User: The target is ATP synthase epsilon chain from Mycoplasmatota: MKNNSPTIHLFISTLEGVFFEKDVRSVSLRTVSGGQITFLPEHAPFMSNIEVGKLWINQPNDPDYKLCAIGGGLVYVDSKQIKIITDDIVDCNDIDLQRALKQRDKALSALRTSTHEDNTNIEIQLRKAISKIDIFQNH

The starting antibody Fv, numbered sequentially along each chain, is: VH: QVQLVQSGAEVKKPGASVKVSCKASGYSSGLQLYHWVRQAPGQGLEWMGKIYFNYGVIKYAPRLQDRVTMTRDTSTSTVYMELSSLRSEDTAVYYCARHELDLSSYWGQGTTVTVSS VL: DVVMTQSPLSLPVTLGQPASISCKSSQSLLDDDGRTALSWFQQRPGQSPRRLIYWLSNRASGVPDRFSGSGSGTDFTLKISRVEAEDVGVYYCMQGIQFPLTFGQGTRLEIK

Computed backbone of the complex, before any changes:
């Protein structure tokens, strides 16, 4: 069996507590500094902000595969663990589509009516909502 | 560094329409908010509307909203402004402008539209 | 619409001397976040406009520090501490508090 496959400790936390903590074979997400990365055991030390998008644990054909929508955060990797701190993560199976659609529509309306040139917060909320909608519809 | 290149000068008769293009080149990040601004000969600046390139969100100046249409083509990095039912008062230089999150401001070279019988 | 009124409309200045342009709005430009939605633009002869100042007093990228913006409420000022030959052109204030966005009528700066 696969009990000899190397693993690394993954710790994902939010303000509400621990979202996920387990030894895993891989973690994949998009980082600001390194683009799309798959972290494997013994990966070189790494730290970056996380881009809005998919986060997946292990590989799609694995029985323990987990796909999440992540709305940003910080990833830290060393020889012993992968630590992720985020205030916006959800398992794809727990995505509330109606809430995501409402969040998208609210953000689009805010962009249309805003007279400000700096709408970074509105854009982030829009990207988070679109990401959840896309992940929900394609899993 | 972003460059905005607009389509060439147009001469139109009253009642016609004009469609001005604004193509972006170079590195681009963030929201990509475009404005259209026009300047009649010897006059100041008039805001016509805005479009968010990435999302297609649009707001028109109320005075022009019945005659102006803004669109974009994501495959060519181009925004368009179309003004219908042209009048002599629409004779102007039409500018596109884009503002970046780093607070840089980029303007196209302008497109002269002349409306005459 | 918010009316933006500039003075003077024509401003001859000696090289190396300061210049000051006034802009008044028909209503407060203070937004809900406590920022003032006032911008300044420069249009050199034969060129497209460019932004100099946003949010009252912040210089846009690449704008020399001899340009400064100030004001409060409905009264605003653009200052050039030492006018250079390249500063010749027309200067516009613009309000960003409500649609439609509106500009002042412009101030033409010339070298004596």
């Amino acid at each position: 069996m696969k009990n000899n496959s190397p693993t690394i400790h993954l710790f994902i936390s939010t303000l509400e507590g621990v979202f996920f903590e387990k030894d895993v074979r891989s973690v994949s997400l998009r980082t600001v500094s390194g683009g799309q990365i798959t972290f494997l055991p013994e990966h070189a030390p790494f730290m970056s902000n996380i881009e809005v998008g998919k986060l997946w644990i292990n590989q799609p054909n694995d029985p323990d595969y987990k796909l999440c929508a992540i709305g940003g955060g910080l990833v830290y990797v060393d020889s012993k663990q992968i630590k992720i701190i985020t205030d916006d993560i959800v398992d794809c199976n727990d995505i509330d589509l109606q809430r995501a659609l409402k969040q998208r529509d609210k953000a689009l309306s805010a962009l249309r009516t805003s007279t400000h040139e700096d709408n970074t917060n509105i854009e982030i909320q829009l990207r988070k909502a679109i990401s959840k909608i896309d992940i929900f519809q394609n899993h | 560094q972003v460059q905005l290149v607009q389509s060439g000068a147009e001469v139109k008769k009253p009642g016609a329409s004009v469609k001005v293009s604004c193509k972006a080149s170079g590195y681009s990040s963030g929201l990509q908010l475009y404005h259209w601004v026009r300047q009649a000969p010897g006059q100041g600046l008039e805001w016509m509307g805005k479009i968010y390139f990435n999302y297609g969100v649009i707001k028109y100046a109320p005075r022009l909203q019945d005659r102006v249409t803004m669109t974009r083509d994501t495959s060519t990095s181009t925004v368009y402004m179309e003004l219908s039912s042209l009048r002599s008062e629409d004779t102007a230089v039409y500018y596109c402008a884009r503002h970046e999150l780093d607070l840089s401001s980029y303007w196209g070279q302008g497109t002269t539209v002349t409306v005459s019988s | 619409d918010v009316v933006m009124t500039q003075s003077p409309l024509s401003l001859p200045v000696t090289l190396g001397q300061p210049a000051s342009i006034s802009c008044k709005s028909s209503q407060s430009l203070l937004d809900d976040d406590g920022r003032t939605a006032l911008s300044w633009f420069q249009q050199r002869p034969g060129q497209s406009p460019r932004r100099l100042i946003y949010w009252l007093s912040n210089r846009a990228s690449g704008v020399p520090d001899r340009f400064s913006g100030s004001g409060s409420g409905t009264d605003f000022t653009l200052k050039i501490s030492r006018v250079e030959a390249e500063d010749v052109g027309v200067y516009y204030c613009m309000q960003g508090i409500q649609f439609p966005l509106t500009f002042g009528q412009g101030t033409r700066l010339e070298i004596k």

Expert: Every structure and outcome here is a prediction, with no measurement behind it.

User: What does heavy-chain L to W at position 31 do, together with light-chain G to S at position 96?

Expert: Predicted binding is about the same, so the parent sequence, the best so far, stays. Heavy-chain L31 lies against target L111, N119 and E123, while the bulkier W31 meets only E123. Light-chain position 96 hydrogen-bonds to target T115 through its backbone with either residue.

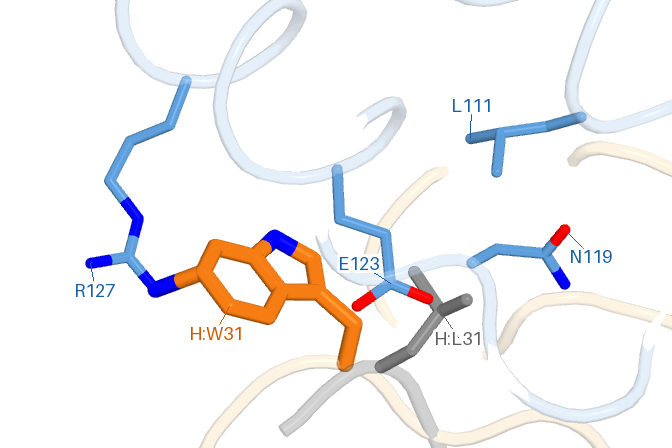
Heavy-chain L to W at position 31, with the old side chain gray, the new one orange, and target L111, N119, E123 and R127 blue. Each close-up shows one of several predicted models, with close polar atoms joined by dashes; the text follows the consensus of the predictions, so the two can differ.

User: And heavy-chain H to T at position 99?

Expert: This is expected to help, and T99 joins the parent sequence. This CDR-H3 position loses its hydrogen bond to target E117 but still rests against it. Heavy-chain L103 now reaches E117 too, and heavy-chain K50 gains a hydrogen bond to the backbone of target R112. The smaller side chain may let its neighbors settle closer.

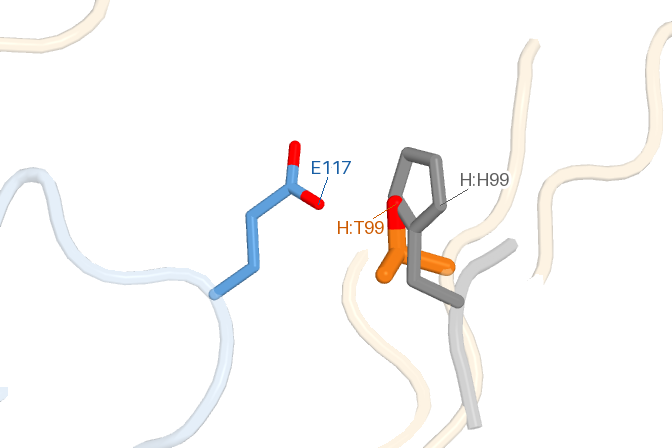
Heavy-chain H to T at position 99, beside target E117.

User: What about heavy-chain Y to S at position 52?

Expert: The variant is predicted to bind much worse, so Y52 stays. In CDR-H2, its ring lies against target L111 and it hydrogen-bonds to target N119. Serine is probably too short for either job, though the variant cannot be placed reliably on the target.

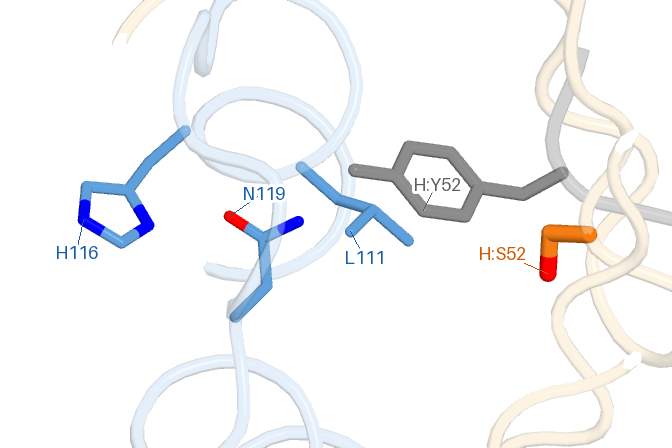
Heavy-chain Y to S at position 52, with target L111, H116 and N119.

User: How does heavy-chain V to I at position 57 fare?

Expert: It is expected to hurt and is dropped. Either residue at this CDR-H2 site touches target L108, L111 and R112, but with isoleucine, heavy-chain L31 loses contact with target L111 and N119. The extra carbon may crowd an already snug patch.

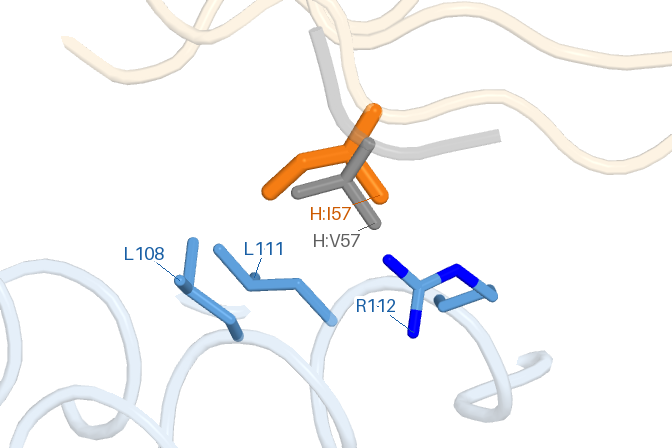
Heavy-chain V to I at position 57, with target L108, L111 and R112.

User: And light-chain I to V at position 97?

Expert: This design is predicted to bind better and becomes the parent sequence. Both residues only graze target T115 from CDR-L3, so the effect seems indirect. Heavy-chain H35 and T99 gain hydrogen bonds to target E117, and light-chain R35 forms a salt bridge with target D118, giving both acidic side chains suitable partners.

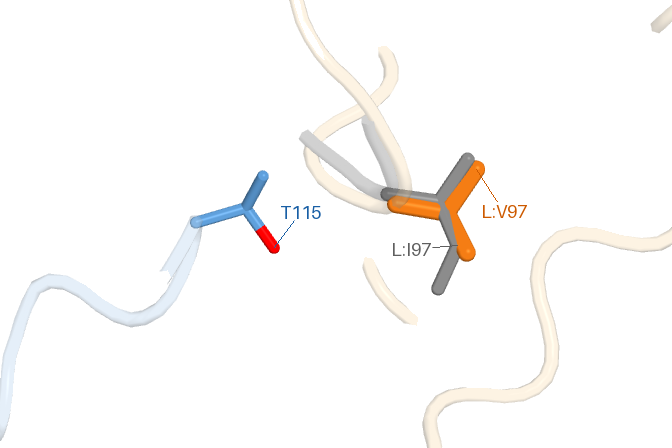
Light-chain I to V at position 97, near target T115.

User: What comes of light-chain W to Y at position 55 with light-chain Q to F at position 98?

Expert: The pair is expected to hurt a great deal, and neither is kept. In CDR-L2, Y55 preserves the packing and hydrogen bond with target D118 but lacks the larger ring's contact with target H116. Position 98 only brushes target T115 either way. The antibody shifts, making some new hydrogen bonds but losing those from heavy-chain H35 to target E117 and from heavy-chain K50 to the target L111 backbone. The trial cannot separate the two replacements.

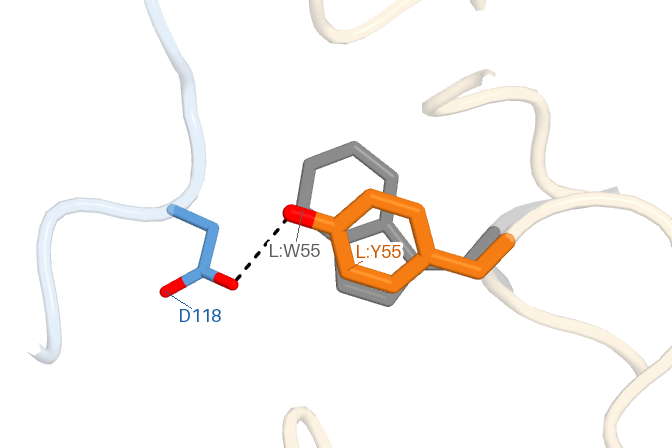
Light-chain W to Y at position 55 near target D118, with the old binder overlaid on the new pose.

User: What about light-chain R to H at position 35?

Expert: It is predicted to bind worse, so R35 remains in CDR-L1. The salt bridge to target D118 disappears, and histidine, shorter and mostly neutral, finds no lasting partner. Heavy-chain L33 and H35 also lose contacts with target E117. New contacts between heavy-chain Y55 and target E123 apparently do not compensate.

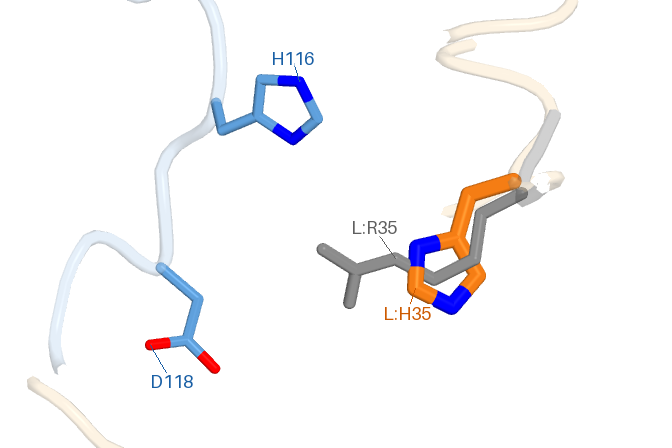
Light-chain R to H at position 35, with target H116 and D118.

User: Suppose light-chain A to D at position 60 comes with light-chain V to I at position 97?

Expert: Much worse binding is predicted, and the parent sequence stands. Position 60 has no stable target contact before or after, and position 97 still skims target T115. The heavy-chain H35 bond to target E117 and the light-chain R35 bridge to target D118, which both arrived with V97, are lost. Restoring isoleucine therefore probably contributes, while the share of D60 is unknown.

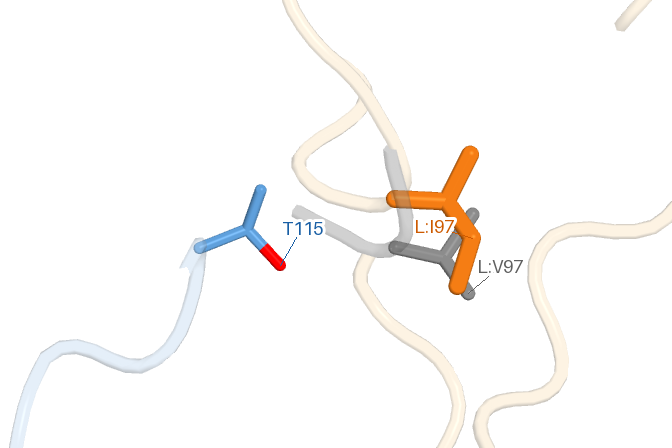
Light-chain V to I at position 97, near target T115.

User: And light-chain D to I at position 32?

Expert: That replacement is expected to hurt and is left out. D32 has only a glancing contact with target H116, and isoleucine holds none. The bridge from light-chain R35 to target D118 goes, as does the contact of heavy-chain V57 with target L108. The aspartate may help position CDR-L1.

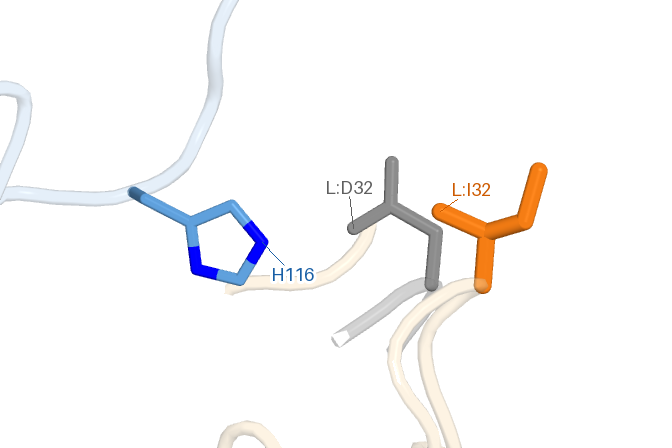
Light-chain D to I at position 32, near target H116.

User: How about heavy-chain K to Q at position 59 plus heavy-chain L to K at position 103?

Expert: The combination is predicted to bind worse and is set aside. Q59 keeps its contact with target R112 and adds a hydrogen bond. However, L103 lay against target E117, whereas K103 scarcely reaches target D118, and heavy-chain H35 and T99 lose their bonds to E117. Disturbance around that glutamate is a plausible cause, though neither replacement is tested alone.

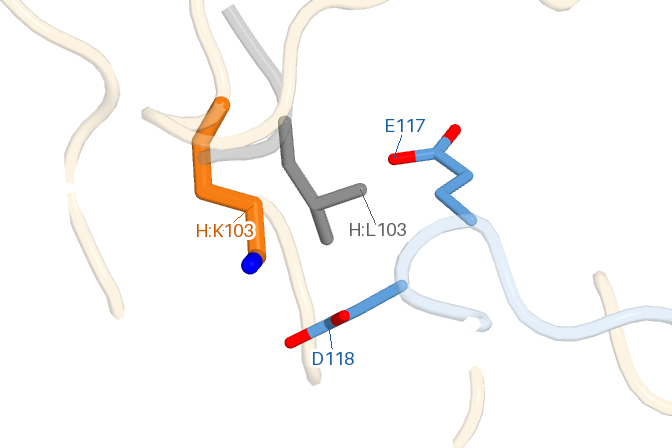
Heavy-chain L to K at position 103, with target E117 and D118.

User: What does light-chain L to H at position 101 do?

Expert: It is expected to hurt badly, so leucine stays. In the parent sequence, this CDR-L3 residue sits against target T115. A polar ring may fit poorly there, but the variant has no dependable modelled placement to show why.

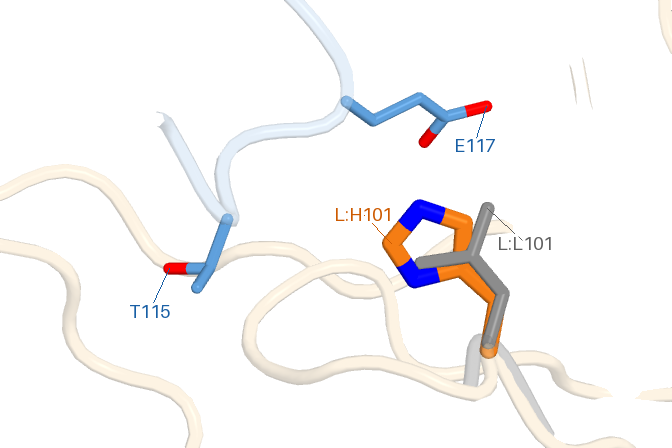
Light-chain L to H at position 101 near target T115 and E117, with the old binder overlaid on the new pose.

User: And light-chain D to R at position 33?

Expert: Expected binding is essentially unchanged, and the parent sequence keeps D33. Aspartate hardly meets target H116, while arginine lies against it and engages target D118 through a salt bridge and a bond to its backbone. Losses elsewhere may cancel this: heavy-chain H35 and T99 no longer hydrogen-bond to target E117, nor light-chain D31 to target H116.

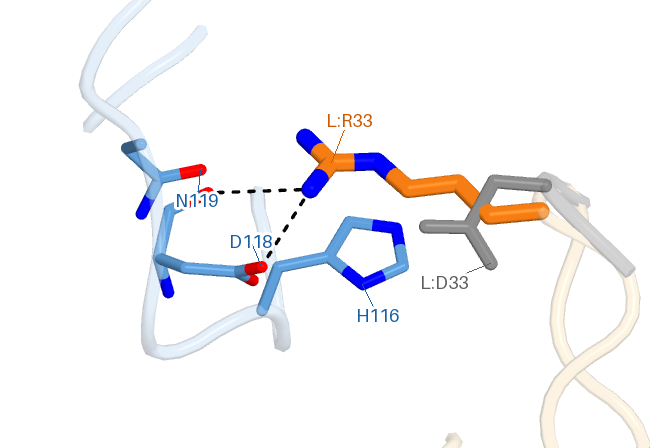
Light-chain D to R at position 33, with target H116, D118 and N119.

User: What about heavy-chain L to S at position 101 with light-chain G to H at position 96?

Expert: Together they are expected to help, and both enter the parent sequence. Light-chain H96 retains the backbone bond to target T115, and now packs against target H116 and hydrogen-bonds to it through both backbone and side chain. Heavy-chain position 101 remains at the fringe, near target D118 and T120, while heavy-chain K59 stops packing against target R112. The histidine's contacts offer a likely explanation, but the serine may contribute too.

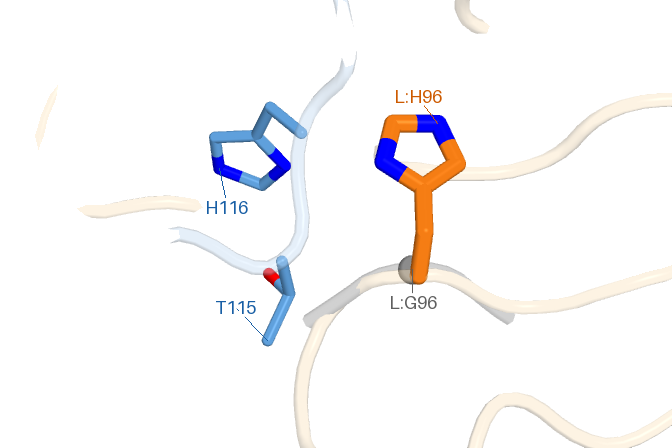
Light-chain G to H at position 96, with target T115 and H116.

User: And light-chain R to K at position 35 with light-chain W to R at position 55?

Expert: This variant is predicted to bind worse, and neither replacement is kept. K35 remains positive yet loses the salt bridge to target D118. R55 gives up tryptophan's contacts with target H116 and D118 and merely brushes target E117, which loses its contacts with heavy-chain L33, H35 and T99. Shape and reach seem to matter beyond charge, though the two effects are not separated.

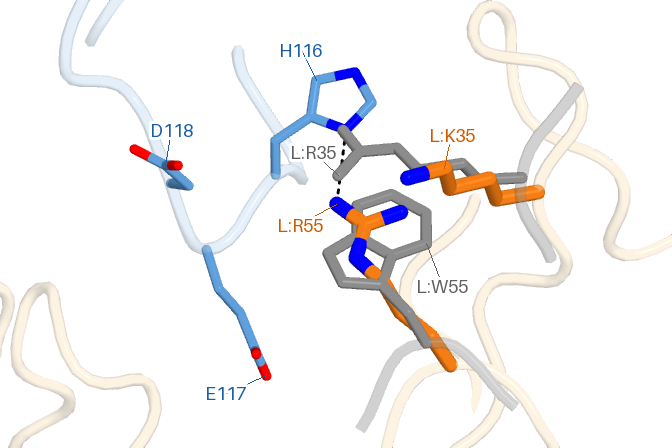
Light-chain W to R at position 55 and R to K at position 35, with target H116, E117 and D118.

User: Which design is best overall?

Expert: The one carrying heavy-chain T99 and S101 with light-chain H96 and V97: VH: QVQLVQSGAEVKKPGASVKVSCKASGYSSGLQLYHWVRQAPGQGLEWMGKIYFNYGVIKYAPRLQDRVTMTRDTSTSTVYMELSSLRSEDTAVYYCARTESDLSSYWGQGTTVTVSS VL: DVVMTQSPLSLPVTLGQPASISCKSSQSLLDDDGRTALSWFQQRPGQSPRRLIYWLSNRASGVPDRFSGSGSGTDFTLKISRVEAEDVGVYYCMQHVQFPLTFGQGTRLEIK

It is predicted to bind much better than the start, with moderate confidence in the modelled interface.

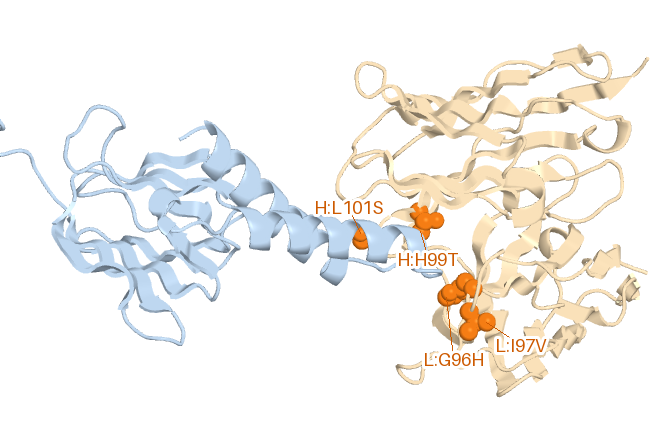
The final complex, with the target pale blue, the binder pale orange, and side chains that differ from the start as orange spheres.

User: What does this target want from a binder?

Expert: The predictions favor a close fit around the target loop from S114 to N119. Target E117 takes hydrogen bonds from heavy-chain H35 and T99, a salt bridge from light-chain R51, and packing from heavy-chain L33 and L103. Target H116 and D118 suit light-chain residues: polar D31 and H96, the broad ring of W55, and the long, positive R35. Light-chain F99 covers target T113 to T115, and valine is preferred to isoleucine at light-chain position 97.

Along the target's helices, the predictions favor heavy-chain aromatics at Y52 and Y55, compact V57, and K50 bonding to the target backbone. They argue against shrinking heavy-chain Y52, enlarging heavy-chain V57, or putting isoleucine at light-chain position 32 or histidine at light-chain position 35 or 101. None of the trials adding lysine or arginine near the acidic loop improves predicted binding, so preserving its existing partners looks more useful than adding charge.